Q: The target is U-scoloptoxin(05)-Sa1a from Scolopendra alternans: LKCVICDSPMGNYDCKTTYPAATECPGSSNNYCYKRETFASNGNLDQIRRNCNPVAASSKACKDLENGAKICEYSCNTDGCNSVAGMEPTRAVYFIAILMLTFYTFIRL

The starting antibody Fv is: VH: QVQLQESGPGLVKPSETLSLTCTVSGFSLSTYGAHWVRQAPGKGLEWLGVIGRGGRTYYNTPFTSRLTISVDTSKNQFSLKLSSVTAADTAVYYCARGEQVAFDHWGQGTLVTVSS VL: EIVLTQSPDFQSVTPKEKVTITCRASQSISGYLHWYQQKPDQSPKLLIKHAATSHSGIPSRFSGSGSGTDFTLTINSLEAEDAATYYCQQYYDYSMTFGQGTKLEIK

Predicted structure:
Amino acid sequence: LKCVICDSPMGNYDCKTTYPAATECPGSSNNYCYKRETFASNGNLDQIRRNCNPVAASSKACKDLENGAKICEYSCNTDGCNSVAGMEPTRAVYFIAILMLTFYTFIRL
Amino acid sequence: QVQLQESGPGLVKPSETLSLTCTVSGFSLSTYGAHWVRQAPGKGLEWLGVIGRGGRTYYNTPFTSRLTISVDTSKNQFSLKLSSVTAADTAVYYCARGEQVAFDHWGQGTLVTVSS
Amino acid sequence: EIVLTQSPDFQSVTPKEKVTITCRASQSISGYLHWYQQKPDQSPKLLIKHAATSHSGIPSRFSGSGSGTDFTLTINSLEAEDAATYYCQQYYDYSMTFGQGTKLEIK
Repeated sequence: LKCVICDSPMGNYDCKTTYPAATECPGSSNNYCYKRETFASNGNLDQIRRNCNPVAASSKACKDLENGAKICEYSCNTDGCNSVAGMEPTRAVYFIAILMLTFYTFIRL
Repeated sequence: QVQLQESGPGLVKPSETLSLTCTVSGFSLSTYGAHWVRQAPGKGLEWLGVIGRGGRTYYNTPFTSRLTISVDTSKNQFSLKLSSVTAADTAVYYCARGEQVAFDHWGQGTLVTVSS
Repeated sequence: EIVLTQSPDFQSVTPKEKVTITCRASQSISGYLHWYQQKPDQSPKLLIKHAATSHSGIPSRFSGSGSGTDFTLTINSLEAEDAATYYCQQYYDYSMTFGQGTKLEIK
């Protein structure tokens, strides 16, 4: 399984719109690609992480914290699937496929 | 080549402010996390904090009231200020570069002694 | 705070032996753990990233494994230059912590 691996603001990418190519996950137990977004109490994106994960994200996409902050977690199990910001991995793959098909159709017209 | 080097006074009096500078080369402080880590004599490593992209700072919880990390990208420098120091703050202080939060390059470390 | 507890604190080992060092987290940290080596009077050196990925230039005798709360660093066929203190570090949250260290000596 290949996943995007980055952290912002503590890493060398903004990890939201710019991120490295997906790379092979270490070991045999990392069965998911993962994304976590942390929002400050004012609603601004504070932190974002993309990485490999041994388990799927929890059943809820977002959790409200007591200090007014919010954490949103996403997971998926196909190569590079954690590369699409703010979308579920399945939806992101589907939208990309539709856009590529429509673009291909335009070129042939 | 990536390099980091700590500088500052090796002796600080109790209740005063410990101030260190890290001078970097071979990478941009505007894009990499810049961290401070310390090690008391004969003890383990302790992460102090980071200044990351956009000047965002995160401090280890025990230090949030005393620690300031800042950056001057035009000088390729980032700094540590730790106020109200005690003997417990005596340590070797390292600066380090974070790549995806892994500390892949470290300075040589500088010993700071807090003594009256 | 996420506490990392390493075992053992100290081990005296013979060259060519296999050595296993453990790191246990006080809560699940998924796989968000790094390993460092620190030789006397030197800065730490990154060995293993993300529980199991060798950092560039690290000898193949070093390997890492684990997820959740239990992680291991393994040194196959230990060499004399491997005498050092080894630290695990979690990056699951933004209040990063190190384990207390494991010192290896060569007999």

A: Every structure and binding outcome here is a computed prediction, not a measurement.

Q: Numbering each chain sequentially, what comes of heavy-chain E99G and V101F with light-chain T53V and M96L?

A: Heavy-chain Glu99 grazes target Asn12, and Val101 rests against target Asp7. Light-chain Thr53 grazes target Pro26, and Met96 meets target Met10. The combination slightly outperforms the start in silico and becomes the parent, the best design so far. The pose shifts: heavy-chain Phe101 spans target Asp7 and Met10, and light-chain Val53 sits against target Pro26, while the other two new residues make no steady contact. The ring may take over covering Met10, but its contribution is not isolated.

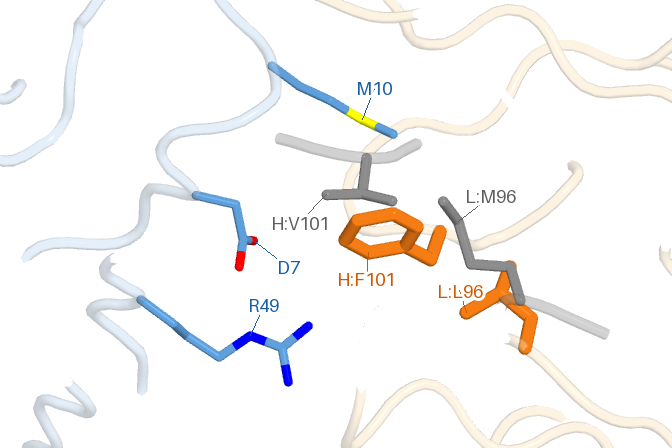
Heavy-chain V101F and light-chain M96L are shown with target Asp7, Met10 and Arg49, with old side chains gray, new ones orange and target residues blue. Dashes in these pictures mark polar contacts in a single prediction; some don't hold up in repeat predictions, and the text doesn't count them.

Q: What about light-chain H50I?

A: His50 hydrogen-bonds to the backbone of target Cys52. The variant underperforms the parent in silico. Isoleucine only brushes target Pro26, and its side chain cannot form hydrogen bonds, which probably explains the loss.

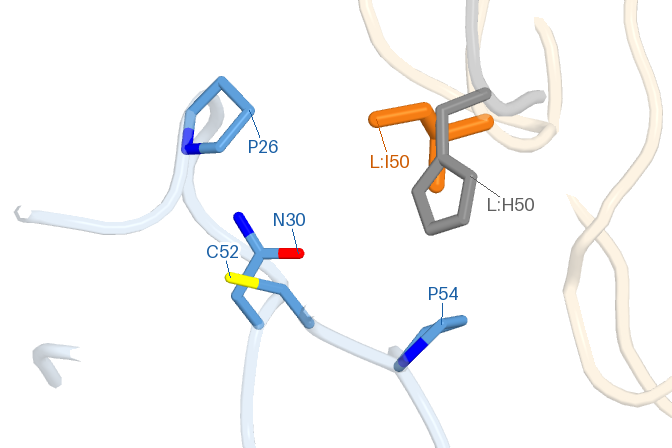
Light-chain H50I is shown with target Pro26 and Cys52.

Q: And heavy-chain R53V?

A: Arg53 lies against target Gly11 and Tyr13, bonds to the latter's backbone, and shares a backbone hydrogen bond with target Pro9. In silico, valine underperforms. It keeps the Pro9 bond and touches target Met10, but seems too short to reach Tyr13.

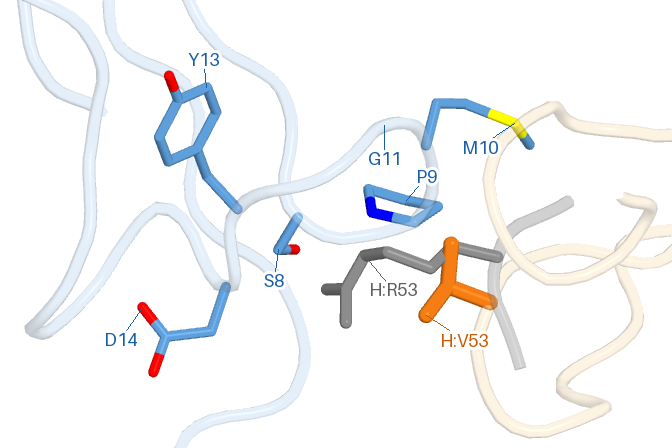
Heavy-chain R53V is shown with target Pro9, Met10, Gly11 and Tyr13.

Q: How does heavy-chain Q100T fare?

A: Gln100 only skims target Ile5 and Asn51. The result is about level with the parent, which stays. Threonine skims target Ile5 and Asp7, apparently trading one marginal contact for another.

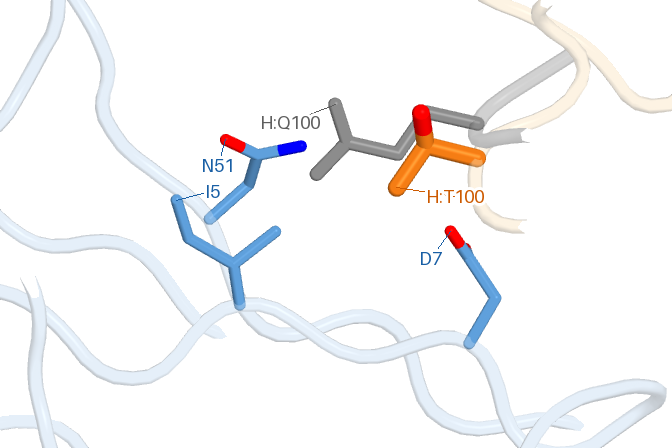
Heavy-chain Q100T is shown with target Ile5, Asp7 and Asn51.

Q: What happens with heavy-chain T31S, R53V, R56K and G98Q together?

A: Thr31 hydrogen-bonds to target Gly11 and Asn12, and Arg53 holds the same loop. Arg56 forms a salt bridge and a hydrogen bond with target Asp46, while Gly98 has no steady contact. This trial underperforms by a wide margin in silico. No reliable pose emerges, so contacts cannot explain why. Glutamine might crowd the space glycine leaves, but that is conjecture.

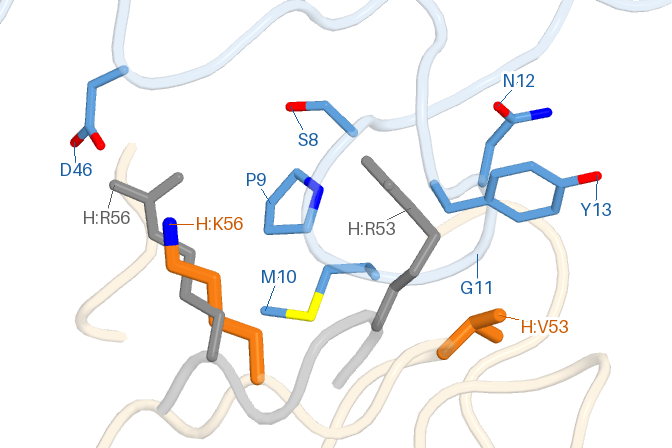
Heavy-chain R53V and R56K are shown with target Pro9, Tyr13 and Asp46.

Q: What does heavy-chain Y58K do?

A: Tyr58 rests on target Pro9. Lysine underperforms it in silico, making only glancing contact with target Gln47. A flat aromatic face probably suits the proline ring better than a flexible, charged chain does.

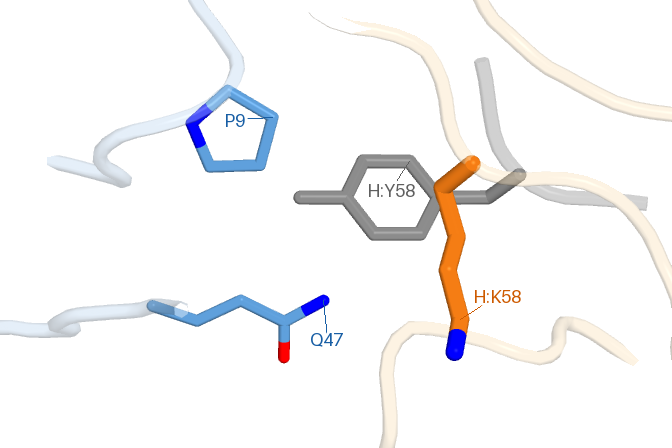
Heavy-chain Y58K is shown with target Pro9 and Gln47.

Q: And light-chain V53T, which restores the starting residue?

A: Val53 sits against target Pro26. The variant roughly ties in silico, so valine stays. The similarly shaped threonine hardly reaches Pro26, suggesting that this contact contributes little to the first trial's gain.

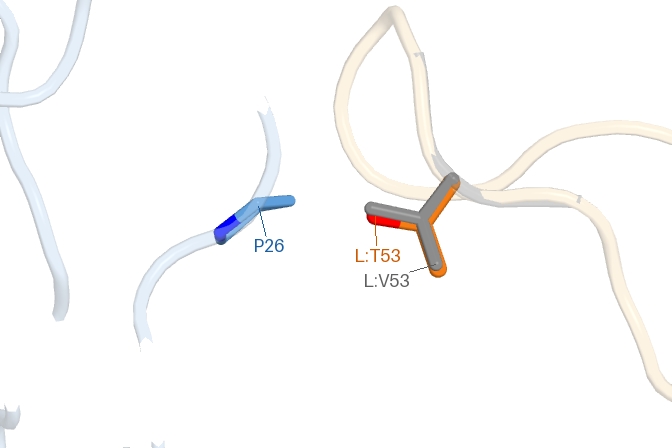
Light-chain V53T is shown with target Pro26, the old binder laid onto the new pose.

Q: What about heavy-chain G54K?

A: Gly54 has no steady contact with the target. The variant slightly outperforms in silico and becomes the parent. Lysine has no steady contact either, so the contacts leave this small gain unexplained.

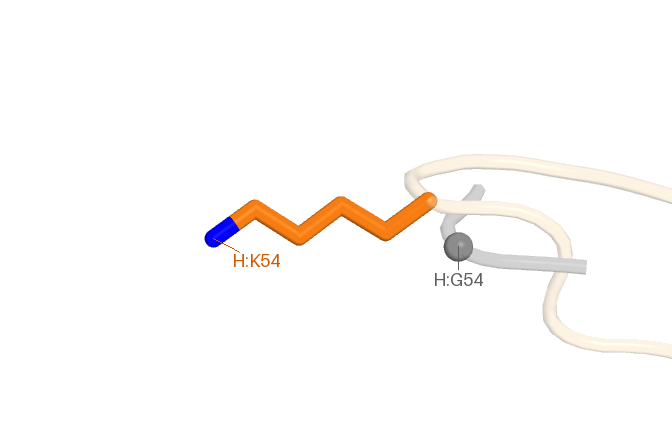
Heavy-chain G54K is shown with no target residue near enough to draw.

Q: How does heavy-chain V50N compare?

A: Val50 nestles against target Met10. Asparagine underperforms in silico. It still touches Met10, but a polar amide is probably a poorer partner for that greasy side chain. Elsewhere, hydrogen bonds to target Pro9 and Asn53 disappear.

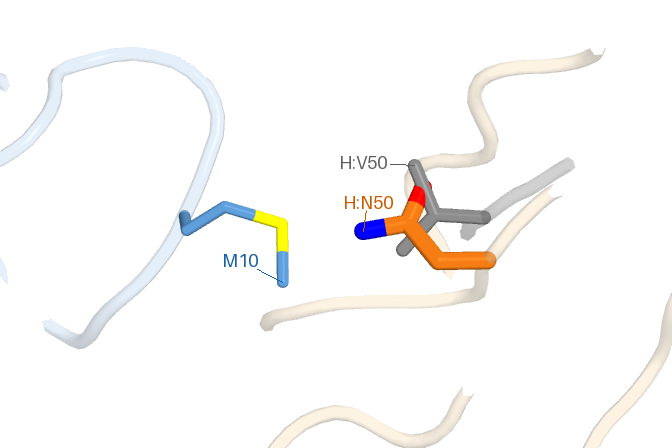
Heavy-chain V50N is shown with target Met10.

Q: What of heavy-chain T31S and R53V with light-chain S30I and Y92D?

A: Heavy-chain Thr31 bonds to target Gly11 and Asn12, while Arg53 now engages target Pro9, Met10, Tyr13 and Asp14. Light-chain Ser30 hydrogen-bonds to target Asn53, and the Tyr92 backbone to target Arg36 and Arg49. The set underperforms the parent in silico. Light-chain Asp92 adds salt bridges to both arginines and Ile30 meets target Tyr34, but heavy-chain Ser31 only grazes target Asn12 and Val53 touches just target Gly11. The lost contacts may outweigh the new charge pairs, though no single substitution can be blamed.

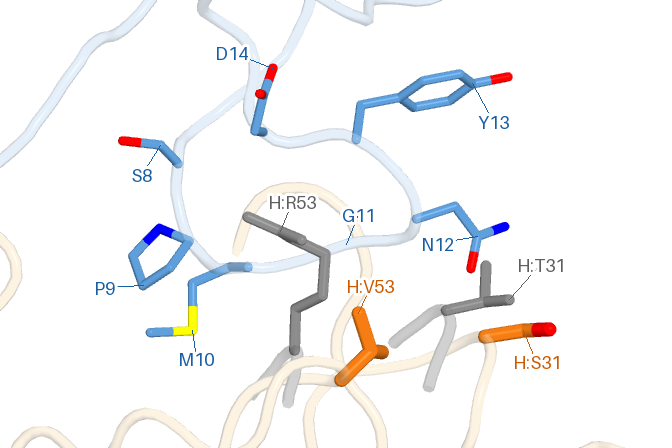
Heavy-chain R53V and T31S are shown with the target loop from Ser8 to Asp14.

Q: And heavy-chain T31S, G52N, R53V and R56K?

A: Thr31 and Arg53 hold that loop as before, Gly52 brushes target Pro9 and Met10, and Arg56 pairs with target Asp46. In silico, this combination underperforms. Asn52 bonds to the Pro9 backbone and touches Met10, and Lys56 keeps the salt bridge. However, Val53 meets only target Gly11, Ser31 turns to target Leu109, and heavy-chain Val50 leaves Met10. A disturbed fit around the loop is a plausible cause.

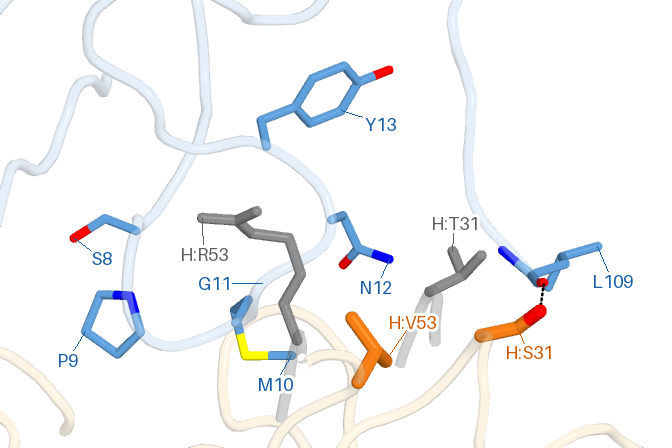
Heavy-chain R53V and T31S are shown with target Gly11, Asn12 and Leu109.

Q: What follows from heavy-chain V50W and R56Q with light-chain Y91W and Y94D?

A: Heavy-chain Val50 touches target Met10, and Arg56 pairs with target Asp46. Light-chain Tyr91 engages target Arg49, while Tyr94 contacts target Asp7, Pro9, Gln47 and Ile48. The design heavily underperforms in silico, and its placement is too uncertain to read contacts from. Bulky tryptophans, a lost positive charge or an aspartate facing Asp7 could each contribute.

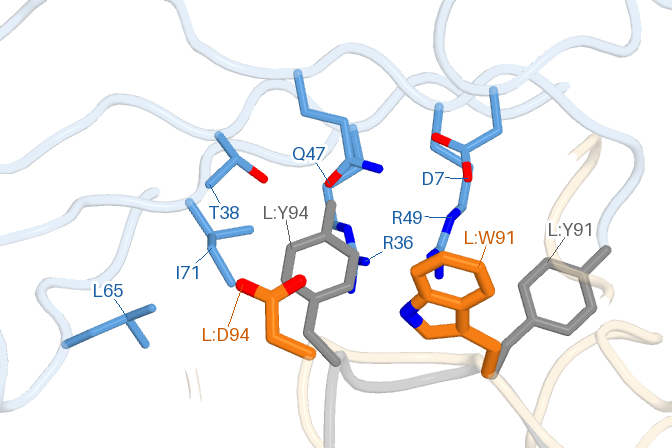
Light-chain Y94D and Y91W are shown with target Asp7, Gln47 and Arg49, the old binder laid onto the new pose.

Q: What about heavy-chain R53V and R56K with light-chain A52D?

A: Heavy-chain Arg53 lies along the target's Pro9 loop and Arg56 pairs with target Asp46, while light-chain Ala52 has no steady contact. Together the substitutions slightly outperform in silico, and all three pass into the parent. Heavy-chain Val53 touches target Gly11, and Lys56 keeps the salt bridge while bonding to the Asp46 backbone. Light-chain Asp52 hydrogen-bonds to the backbone and side chain of target Ser28. These bonds may offset the cost R53V shows alone, but the trial does not separate the effects.

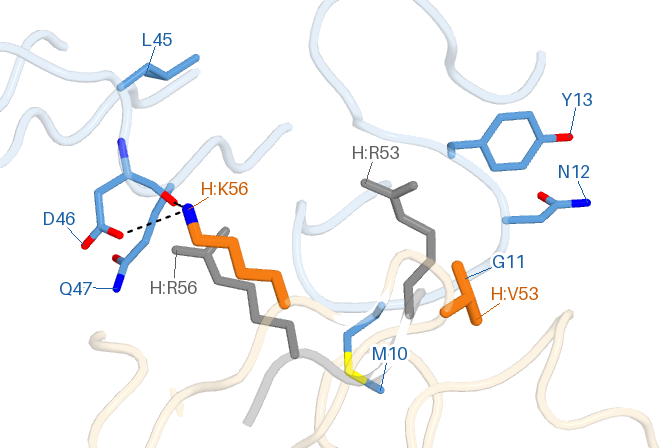
Heavy-chain R53V and R56K are shown with target Gly11, Tyr13 and Asp46.

Q: How does light-chain S30N fare?

A: Ser30 now only grazes target Asn53 and Pro54. Asparagine outperforms it in silico and is kept. It settles against Asn53, plausibly because its longer polar side chain closes a gap. Heavy-chain Val50 regains target Met10, and light-chain Tyr32 regains its bond to the target Cys52 backbone, though some other hydrogen bonds are lost.

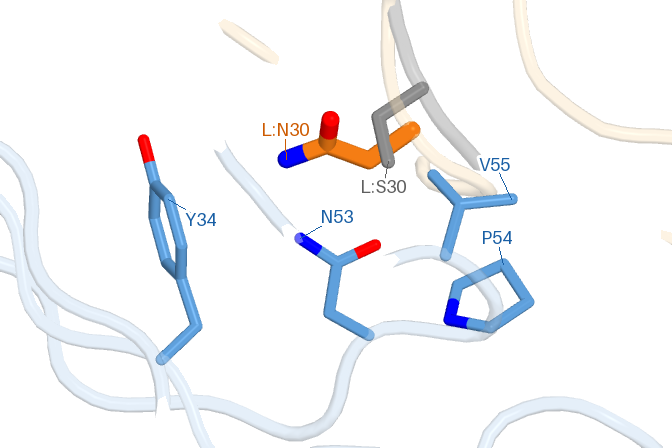
Light-chain S30N is shown with target Tyr34, Asn53 and Pro54.

Q: Which design is best overall?

A: It carries heavy-chain R53V, G54K, R56K, E99G and V101F with light-chain S30N, A52D, T53V and M96L: VH: QVQLQESGPGLVKPSETLSLTCTVSGFSLSTYGAHWVRQAPGKGLEWLGVIGVKGKTYYNTPFTSRLTISVDTSKNQFSLKLSSVTAADTAVYYCARGGQFAFDHWGQGTLVTVSS VL: EIVLTQSPDFQSVTPKEKVTITCRASQSINGYLHWYQQKPDQSPKLLIKHADVSHSGIPSRFSGSGSGTDFTLTINSLEAEDAATYYCQQYYDYSLTFGQGTKLEIK

It far outperforms the start in silico, with moderate confidence in the modelled interface.

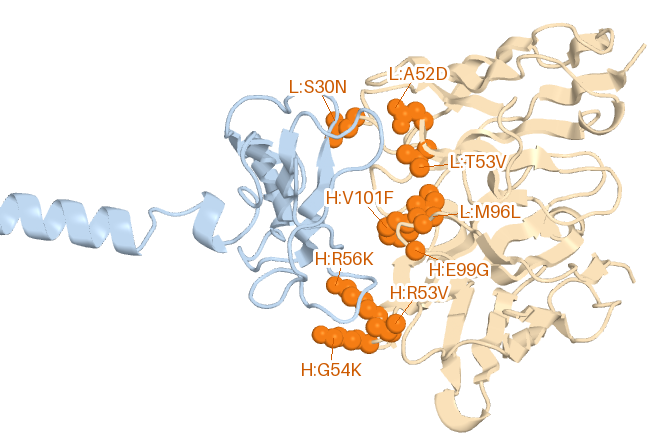
The whole final complex is shown with the target pale blue, the binder pale orange and side chains that differ from the start as orange spheres.

Q: What does this target want from a binder?

A: The predictions favor nonpolar cover for target Met10, supplied by heavy-chain Val50 and Phe101, and tyrosine over lysine at heavy-chain 58. Light-chain tyrosines carry much of the remaining interface: Tyr32 lies on target Tyr34, Arg49 and Asn51, Tyr91 and Tyr92 bond to that arginine through their backbones, and Tyr94 covers target Asp7, Pro9 and Gln47.

They also favor polar residues on the light chain: asparagine at 30, histidine at 50 and, less certainly, aspartate at 52 facing target Ser28. Every retained design has a positive charge at heavy-chain 56, although the final model shows no steady contact there. Heavy-chain 100 and light-chain 53 tolerate threonine.

The predictions disfavor light-chain H50I and heavy-chain V50N, Y58K or a lone R53V. They also caution against changing size and charge at several central contacts at once, or assuming that extra salt bridges make up for contacts lost elsewhere.